Side-chain replacements in a minibinder against dihydrofolate reductase

The target, dihydrofolate reductase from Planctomycetia: MSDKVSSVGALTAIVAMTPAGVIGLNGDMPWRLSSDLRRFKKLTLGGVLIMGRKTYDSIGRPLPGRQTVVITRQDEWSADGVHRAKSPEEALEVAAELAGSAKNGAYVVGGAEIYRQLMPSCEKVFLTRVLSQVQGDTHLDLDLSGFDIVEQTRIPASDRDDVPTEFVKLRRKKSVRH

The starting 76-residue minibinder: MEEELEKELIKRKRKLLEAARKGDEEAFKKEIKKFKKTLKKLPEEDREEFWLWAAFSIQFTEMPEPIREIGRKLYN

This is the structural model for those sequences.
Amino acid sequence: MSDKVSSVGALTAIVAMTPAGVIGLNGDMPWRLSSDLRRFKKLTLGGVLIMGRKTYDSIGRPLPGRQTVVITRQDEWSADGVHRAKSPEEALEVAAELAGSAKNGAYVVGGAEIYRQLMPSCEKVFLTRVLSQVQGDTHLDLDLSGFDIVEQTRIPASDRDDVPTEFVKLRRKKSVRH
Amino acid sequence: MEEELEKELIKRKRKLLEAARKGDEEAFKKEIKKFKKTLKKLPEEDREEFWLWAAFSIQFTEMPEPIREIGRKLYN
């Protein structure tokens, strides 16, 4: 689809990782952050979620109150209540159509390959910095150099949080030449 | 109550992960059903949080395709 299709408004990547980029250890996520997951729900309700097939297969169902776009090249893949896209470009087209009626825009929610493919199209990033020194074997290396931090909030660990976090809102830099 | 229930959910997630890593389809089917049953003991507003916690954790496991297909069919 050409760039003539209206943008999805503000395409936002939502991601959680340690400052070192750790997202996993031994095939598991080495923390529980209930506050982050409650915030994820609040931010995404009424919106469009874009994710890879592996992420969707782990969730197993469309999340209530959100429309879901799954990127997969598998011809045989389908799921009730899910919009399938064969490519990142198609996913952006589908999300733009859906976001025209959505209250809260579109969100990229993983996995790692989907973040990498779609980060260039993101206007915003909502980053949860998991304030842990845990060593991990799975890392996410996101190029955030094109973004400015516009808001940063320290969040103390709640009863169901293993560690404190920082919630960081980033916005893509405007091109400025001197 | 919530403390014992949280301990059970942590156990259920660990069992799900173990079954997924082994490619043990029967164990994985059983553990999904147990996890869903335990979730139903939570207030409705808390269920998505714990479901996503398990789902986002499991996505990092190198799961065989048959396990992924089972998850897609049974999480609903």

The site on the target combined hydrophobic side chains (Ile23, Leu37, Phe40, Ile59, Leu63) with basic ones (Arg32, Arg38, Arg53, Lys54, Arg66, Arg160) and the acidic Asp28 and Asp57. The binder laid its third helix across the hydrophobic surface. Its first helix met the target loop from Asn26 to Arg32, and its fourth ran beside the target stretch from Arg53 to Gly60. Every structure, gain, loss and unchanged result described here was estimated by computation, not measured.

1. The pair p.Glu48Gln + p.Glu65Gln was predicted to be strongly deleterious relative to the starting design. Binder Glu48, in the third helix, had formed a salt bridge with target Arg66, and glutamine offered only a hydrogen bond. In the fourth helix, Gln65 scarcely reached target Arg53, the former partner of Glu65. Glutamine preserves shape but removes charge, so the lost ion pairs were the likely cause, in unknown proportions.

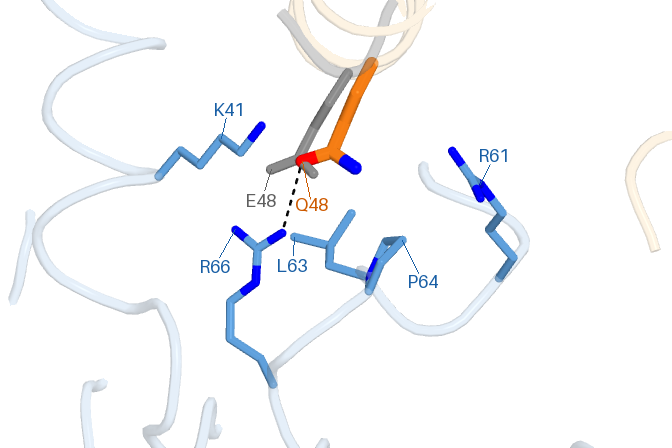
The p.Glu48Gln replacement, with the old side chain gray, the new one orange, and target residues, including Lys41 and Arg66, blue. In every panel, a dashed line is a polar contact in that particular model; the description keeps to bonds found in a majority of the models.

2. With p.Tyr75Ala, the design was more likely to bind, by the model, and became the running best. The tyrosine, late in the fourth helix, had rested on target Gly60. Alanine kept that contact, reached target Arg61 and hydrogen-bonded to it through the binder backbone, although binder Arg72 left target Trp77. Removing the ring probably let the helix approach this loop more closely.

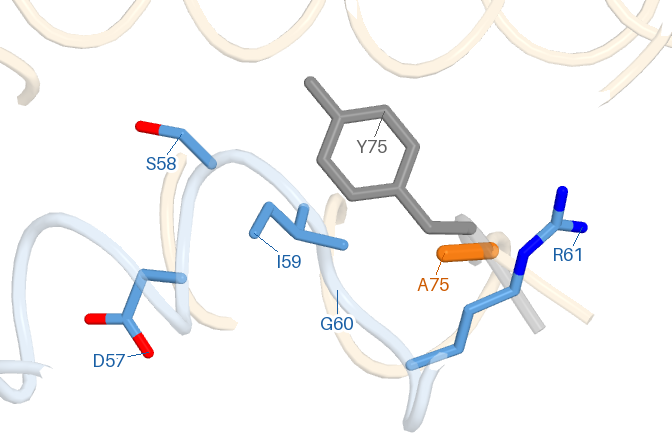
The p.Tyr75Ala replacement beside target Gly60 and Arg61.

3. The combination p.Glu62Asp + p.Gly71Val was computed to be favorable and was carried forward. Binder loop position 62 had no stable target contact with either acid. In the fourth helix, Gly71 had only grazed target Gly60, whereas valine packed against target Ser58, and binder Ser57 gained a hydrogen bond to target Asp28. Valine plausibly filled a gap, but neither replacement was tested alone.

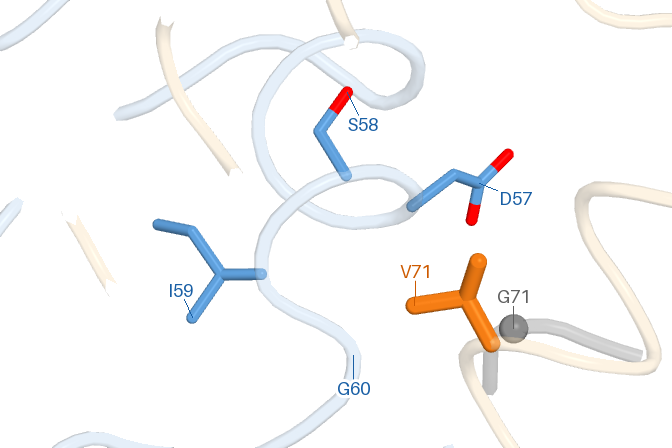
The p.Gly71Val replacement near target Ser58 and Gly60.

4. Introducing p.Glu48Met + p.Asn76His made the design far less likely to bind than the running best, by the model. Methionine lay against target Arg61, giving up the salt bridge to target Arg66 and the packing against Lys41 and Leu63 there. The binder's last residue, 76, stayed at the fringe of the interface. As in design 1, a large setback accompanied the loss of the acid at position 48.

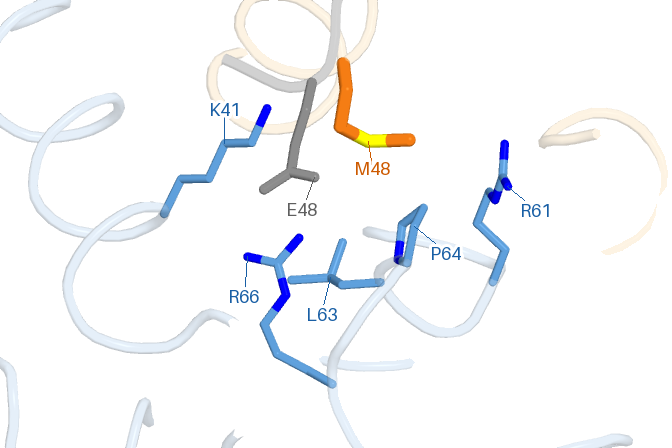
The p.Glu48Met replacement among target Lys41, Arg61, Leu63 and Arg66.

5. The single replacement p.Arg72Ile was computed to be unfavorable. This fourth-helix arginine had sat near the like charge of target Arg53, but had also formed a salt bridge with target Asp57. Isoleucine removed both and hardly met the target. The ion pair was apparently worth more than relief from the repulsion.

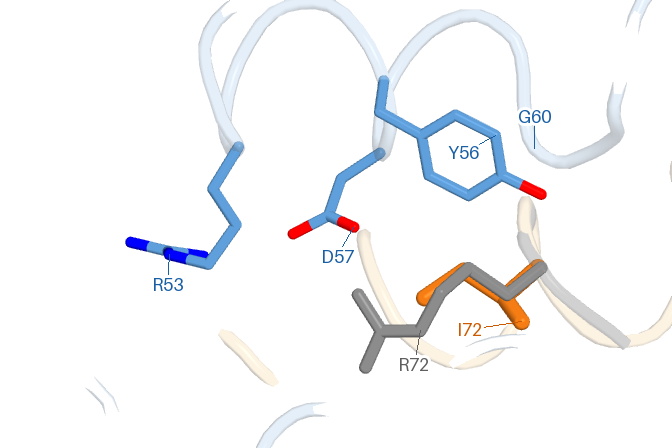
The p.Arg72Ile replacement with target Arg53 and Asp57.

6. A neutral effect was predicted for p.Phe56Leu, and it was not adopted. From the third helix, phenylalanine had spanned target Met29, Leu37 and Ile59, while the smaller leucine reached only Met29. Binder Leu52 picked up the contact with target Leu37, which may have offset the loss.

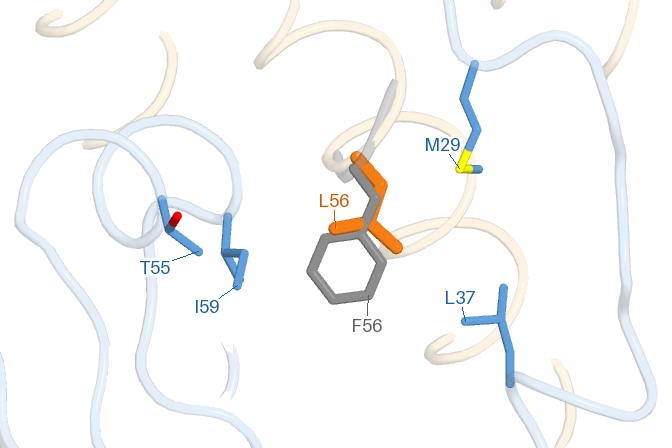
The p.Phe56Leu replacement facing target Met29, Leu37 and Ile59.

7. Together, p.Glu2Phe + p.Arg72Glu were predicted to be deleterious. Near the binder's N terminus, where Glu2 had made no lasting contact, Phe2 settled against target Arg160, while binder Phe50 lost that partner. Glu72 touched target Gly60 but could not pair with the acidic target Asp57. The missing salt bridge echoed design 5, though a cost from Phe2 could not be excluded.

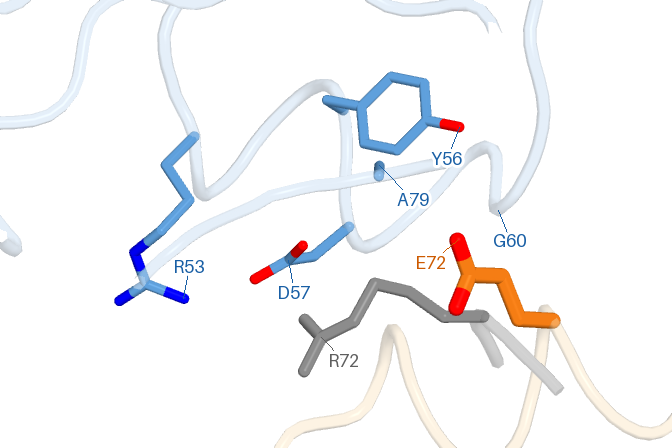
The p.Arg72Glu replacement near target Arg53, Asp57 and Gly60.

8. The replacement p.Phe60Met was predicted to be beneficial and joined the running best. At the end of the third helix, phenylalanine had contacted target Ile23, Gly24, Gly27, Met29 and Thr138. Methionine exchanged Thr138 for target Asp28 and kept the rest, while binder Leu52 and Gln59 gained packing against target Leu37 and Thr55, respectively. A flexible hydrophobic chain may have followed this loop better than a rigid ring.

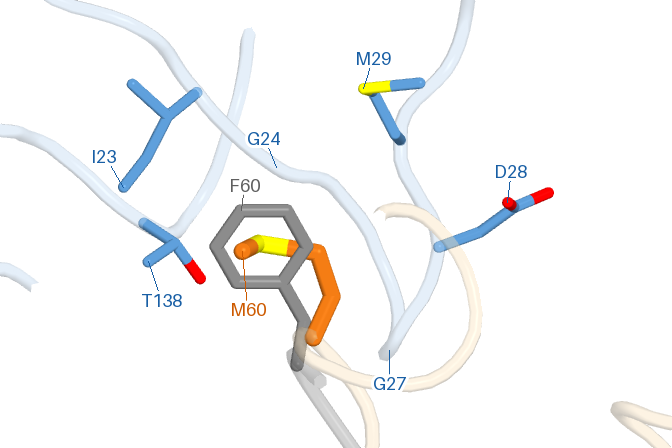
The p.Phe60Met replacement with target Ile23, Gly27, Asp28, Met29 and Thr138.

9. The design carrying p.Glu48Leu + p.Phe50Gln was computed to be highly unfavorable. Both positions lay in the third helix, where Glu48 had paired with target Arg66 and Phe50 had lain against target Arg32 and Arg160. The altered binder could not be placed reliably, so no new contacts could explain the result. It nevertheless matched the earlier designs lacking Glu48.

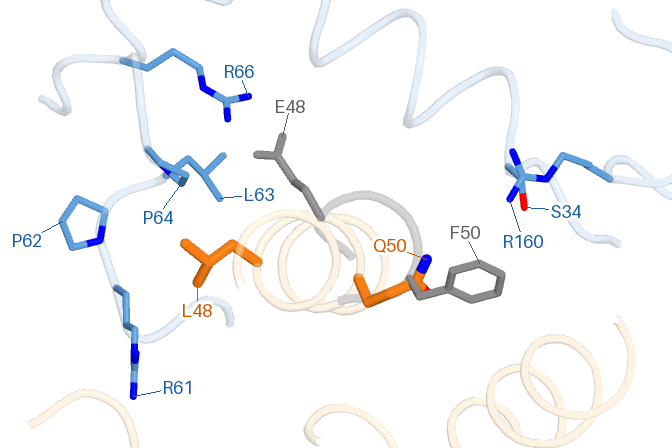
The p.Glu48Leu + p.Phe50Gln replacements with target Leu63, Arg66 and Arg160.

10. By the model, p.Gln59Ala left the design less likely to bind. The third-helix glutamine had both packed against and hydrogen-bonded to target Thr55. Alanine made only a backbone hydrogen bond to target Ser58, and binder Leu52 and Phe56 lost some hydrophobic packing. Unlike at position 75, shortening this side chain seemed to remove a useful polar anchor.

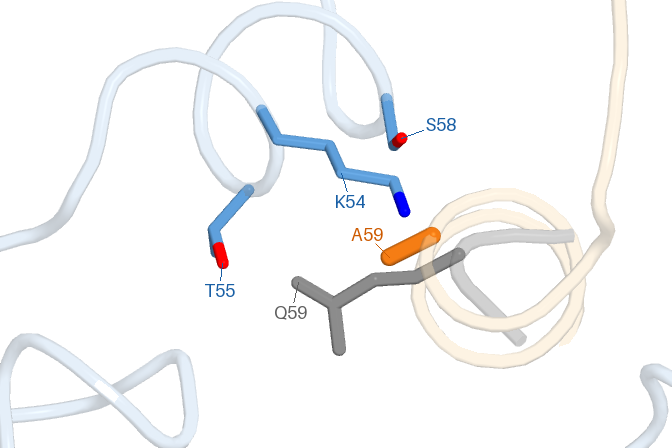
The p.Gln59Ala replacement beside target Lys54, Thr55 and Ser58.

11. The charge reversal p.Glu2Lys was predicted to be neutral and was not kept. In the running best, binder Glu2 now formed a salt bridge with target Arg160, and lysine put a like charge there instead. The indifference suggested that an ion pair on a presumably mobile chain end contributed little.

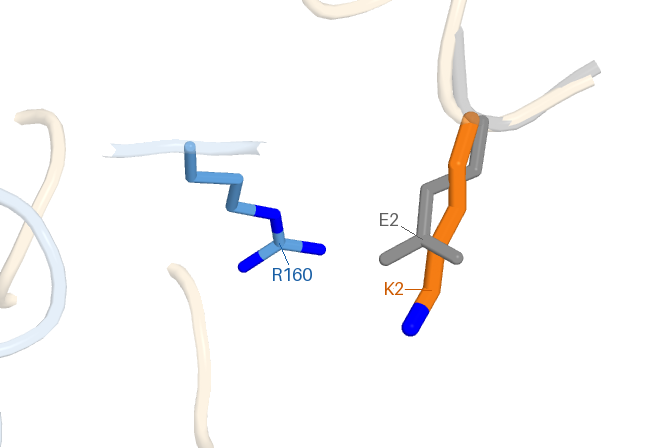
The p.Glu2Lys replacement next to target Arg160.

12. With p.Met63Leu + p.Arg68Ile, the design was about as likely to bind as before, by the model, and the running best stood. Binder loop residue 63 largely withdrew from target Ser58. In the fourth helix, Ile68 still packed against target Asp57, but lost both the salt bridge to it and the like-charge approach to target Arg53. Binder Asp62 gained a salt bridge with target Lys54, so gains and losses may have cancelled.

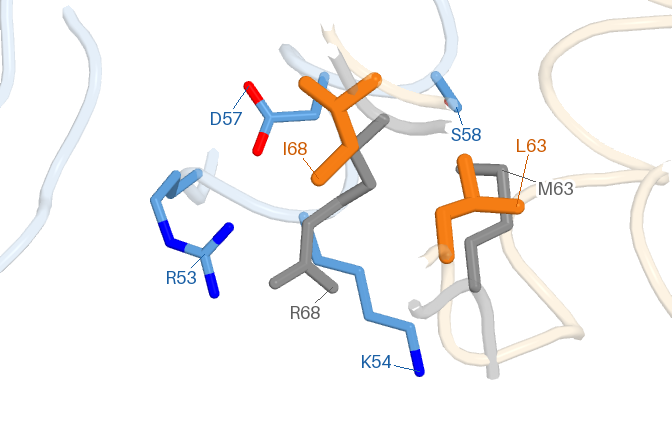
The p.Met63Leu + p.Arg68Ile replacements near target Arg53, Lys54, Asp57 and Ser58.

13. The pairing p.Leu17Val + p.Arg68Ile was computed to be favorable, and both replacements entered the running best. In the first helix, Val17 contacted target Asp28 as leucine had, and Ile68 behaved as in design 12. Binder Ala55 gained a backbone hydrogen bond to target Ser58, and binder Met1 took over from Glu2 and Glu6 at target Arg160. Either introducing Val17 or retaining Met63 could have made the difference from design 12; the contacts did not settle which.

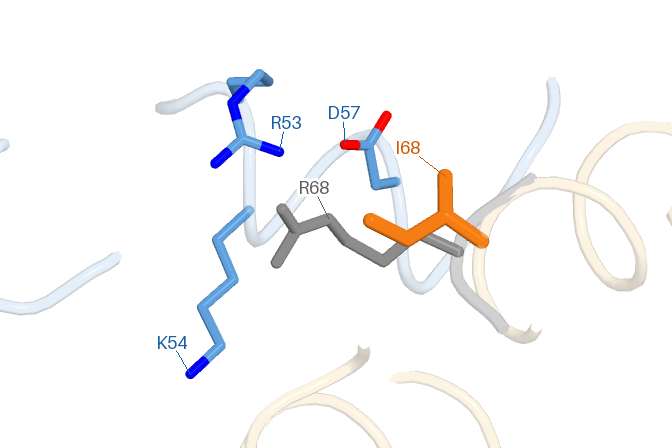
The p.Arg68Ile replacement with target Arg53, Lys54 and Asp57.

14. A deleterious effect was predicted for p.Ala75Lys. Lysine lost alanine's packing against target Gly60 and Arg61, along with the backbone hydrogen bond, and found no stable partner. Its charge may have been unwelcome near that arginine, but since tyrosine had also fared worse than alanine, size was the simpler explanation.

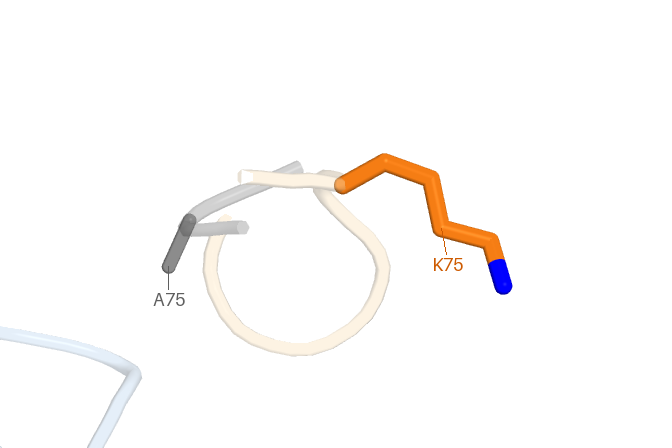
The p.Ala75Lys replacement, with the old binder laid onto the new pose and no target residue near enough to draw.

15. The design with p.Met1Gly + p.Gln59Ala was less likely to bind, by the model. Glycine at the binder's N terminus lost the contact with target Arg160, although binder Glu2 and Glu6 regained their salt bridges there. Ala59 lost the hydrogen bonds to target Lys54 and Thr55. Because p.Gln59Ala had been unfavorable alone, it probably accounted for at least part of the decline.

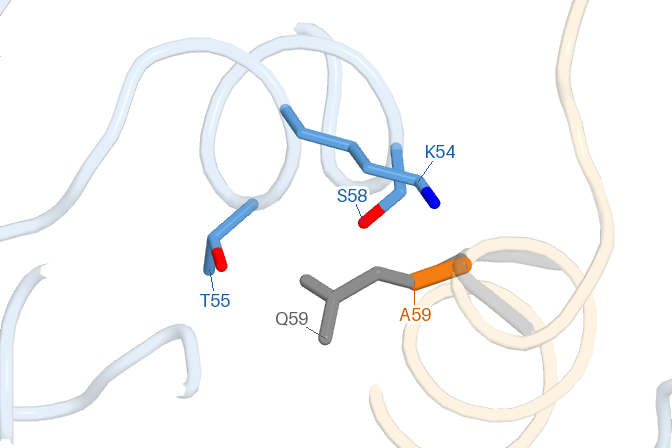
The p.Gln59Ala replacement facing target Lys54, Thr55 and Ser58.

16. No appreciable change was computed for p.Phe56Met, so phenylalanine stayed. Like leucine before it, methionine held on to target Met29 but not Leu37 or Ile59. Binder Gln59 gained a hydrogen bond to the backbone of target Thr55, and binder Met63 met target Lys54. Position 56 appeared to tolerate different sizeable hydrophobic side chains.

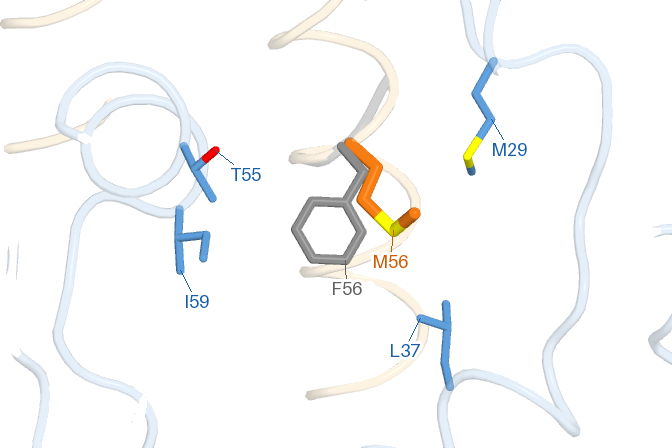
The p.Phe56Met replacement among target Met29, Leu37, Thr55 and Ile59.

17. The replacement p.Met60Ser was predicted to be deleterious. Methionine had covered target Ile23, Gly27 and Asp28, whereas the short, polar serine made no persistent contact. A restored salt bridge between binder Arg72 and target Asp57 did not make up for it. Read with design 8, this suggested that position 60 needed nonpolar reach as well as flexibility.

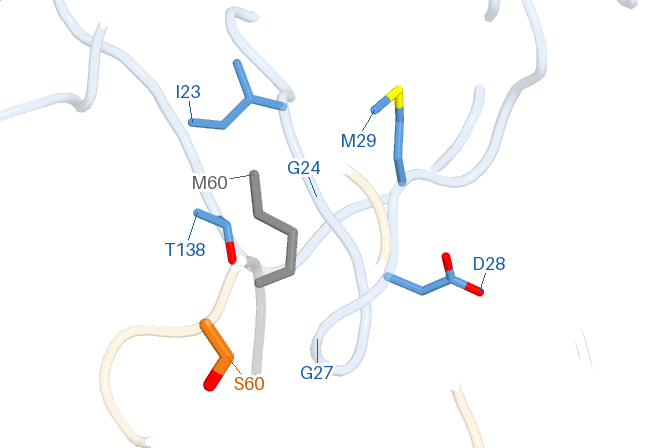
The p.Met60Ser replacement near target Ile23, Gly27 and Asp28.

Design 13 was the overall best and, by the model, far more likely to bind than the starting minibinder. It carried p.Leu17Val + p.Phe60Met + p.Glu62Asp + p.Arg68Ile + p.Gly71Val + p.Tyr75Ala.

Its sequence: MEEELEKELIKRKRKLVEAARKGDEEAFKKEIKKFKKTLKKLPEEDREEFWLWAAFSIQMTDMPEPIIEIVRKLAN

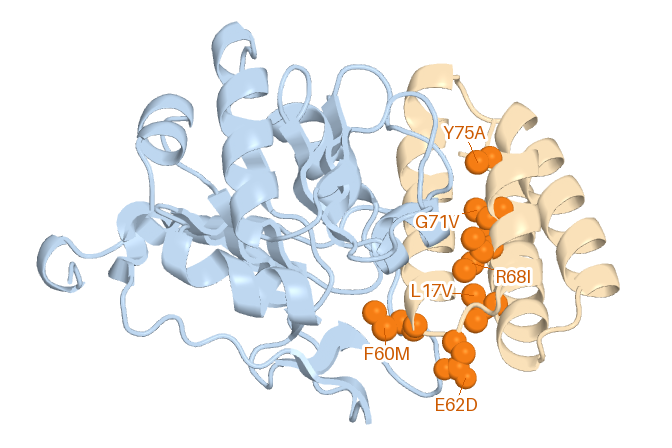
The whole final complex, with the target pale blue, the binder pale orange, and side chains that differ from the start as orange spheres.

The predictions favored a binder whose third helix carried the interface, with Leu52, Ala55 and Phe56 covering the target surface around Leu37 and Ile59. Phenylalanine, leucine and methionine served about equally at binder position 56. Position 60 was more selective, preferring a long, flexible hydrophobe against target Ile23 and Gly27. Beside this core, the predictions favored a hydrogen-bonding glutamine at 59 for target Thr55, and glutamate at 48 for target Arg66. Every design lacking Glu48 fell sharply, although each also carried a second replacement.

In the binder's fourth helix, the predictions favored a small residue at 75, where the backbone could meet target Arg61. They preferred arginine at 72 to isoleucine or glutamate, even though its salt bridge to target Asp57 was absent from the best design. Val17, Asp62, Ile68 and Val71 were supported only as members of pairs. The changes to avoid, by the model, were neutralizing position 48, truncating 59 or 60, removing Arg72 and placing a bulky side chain at 75.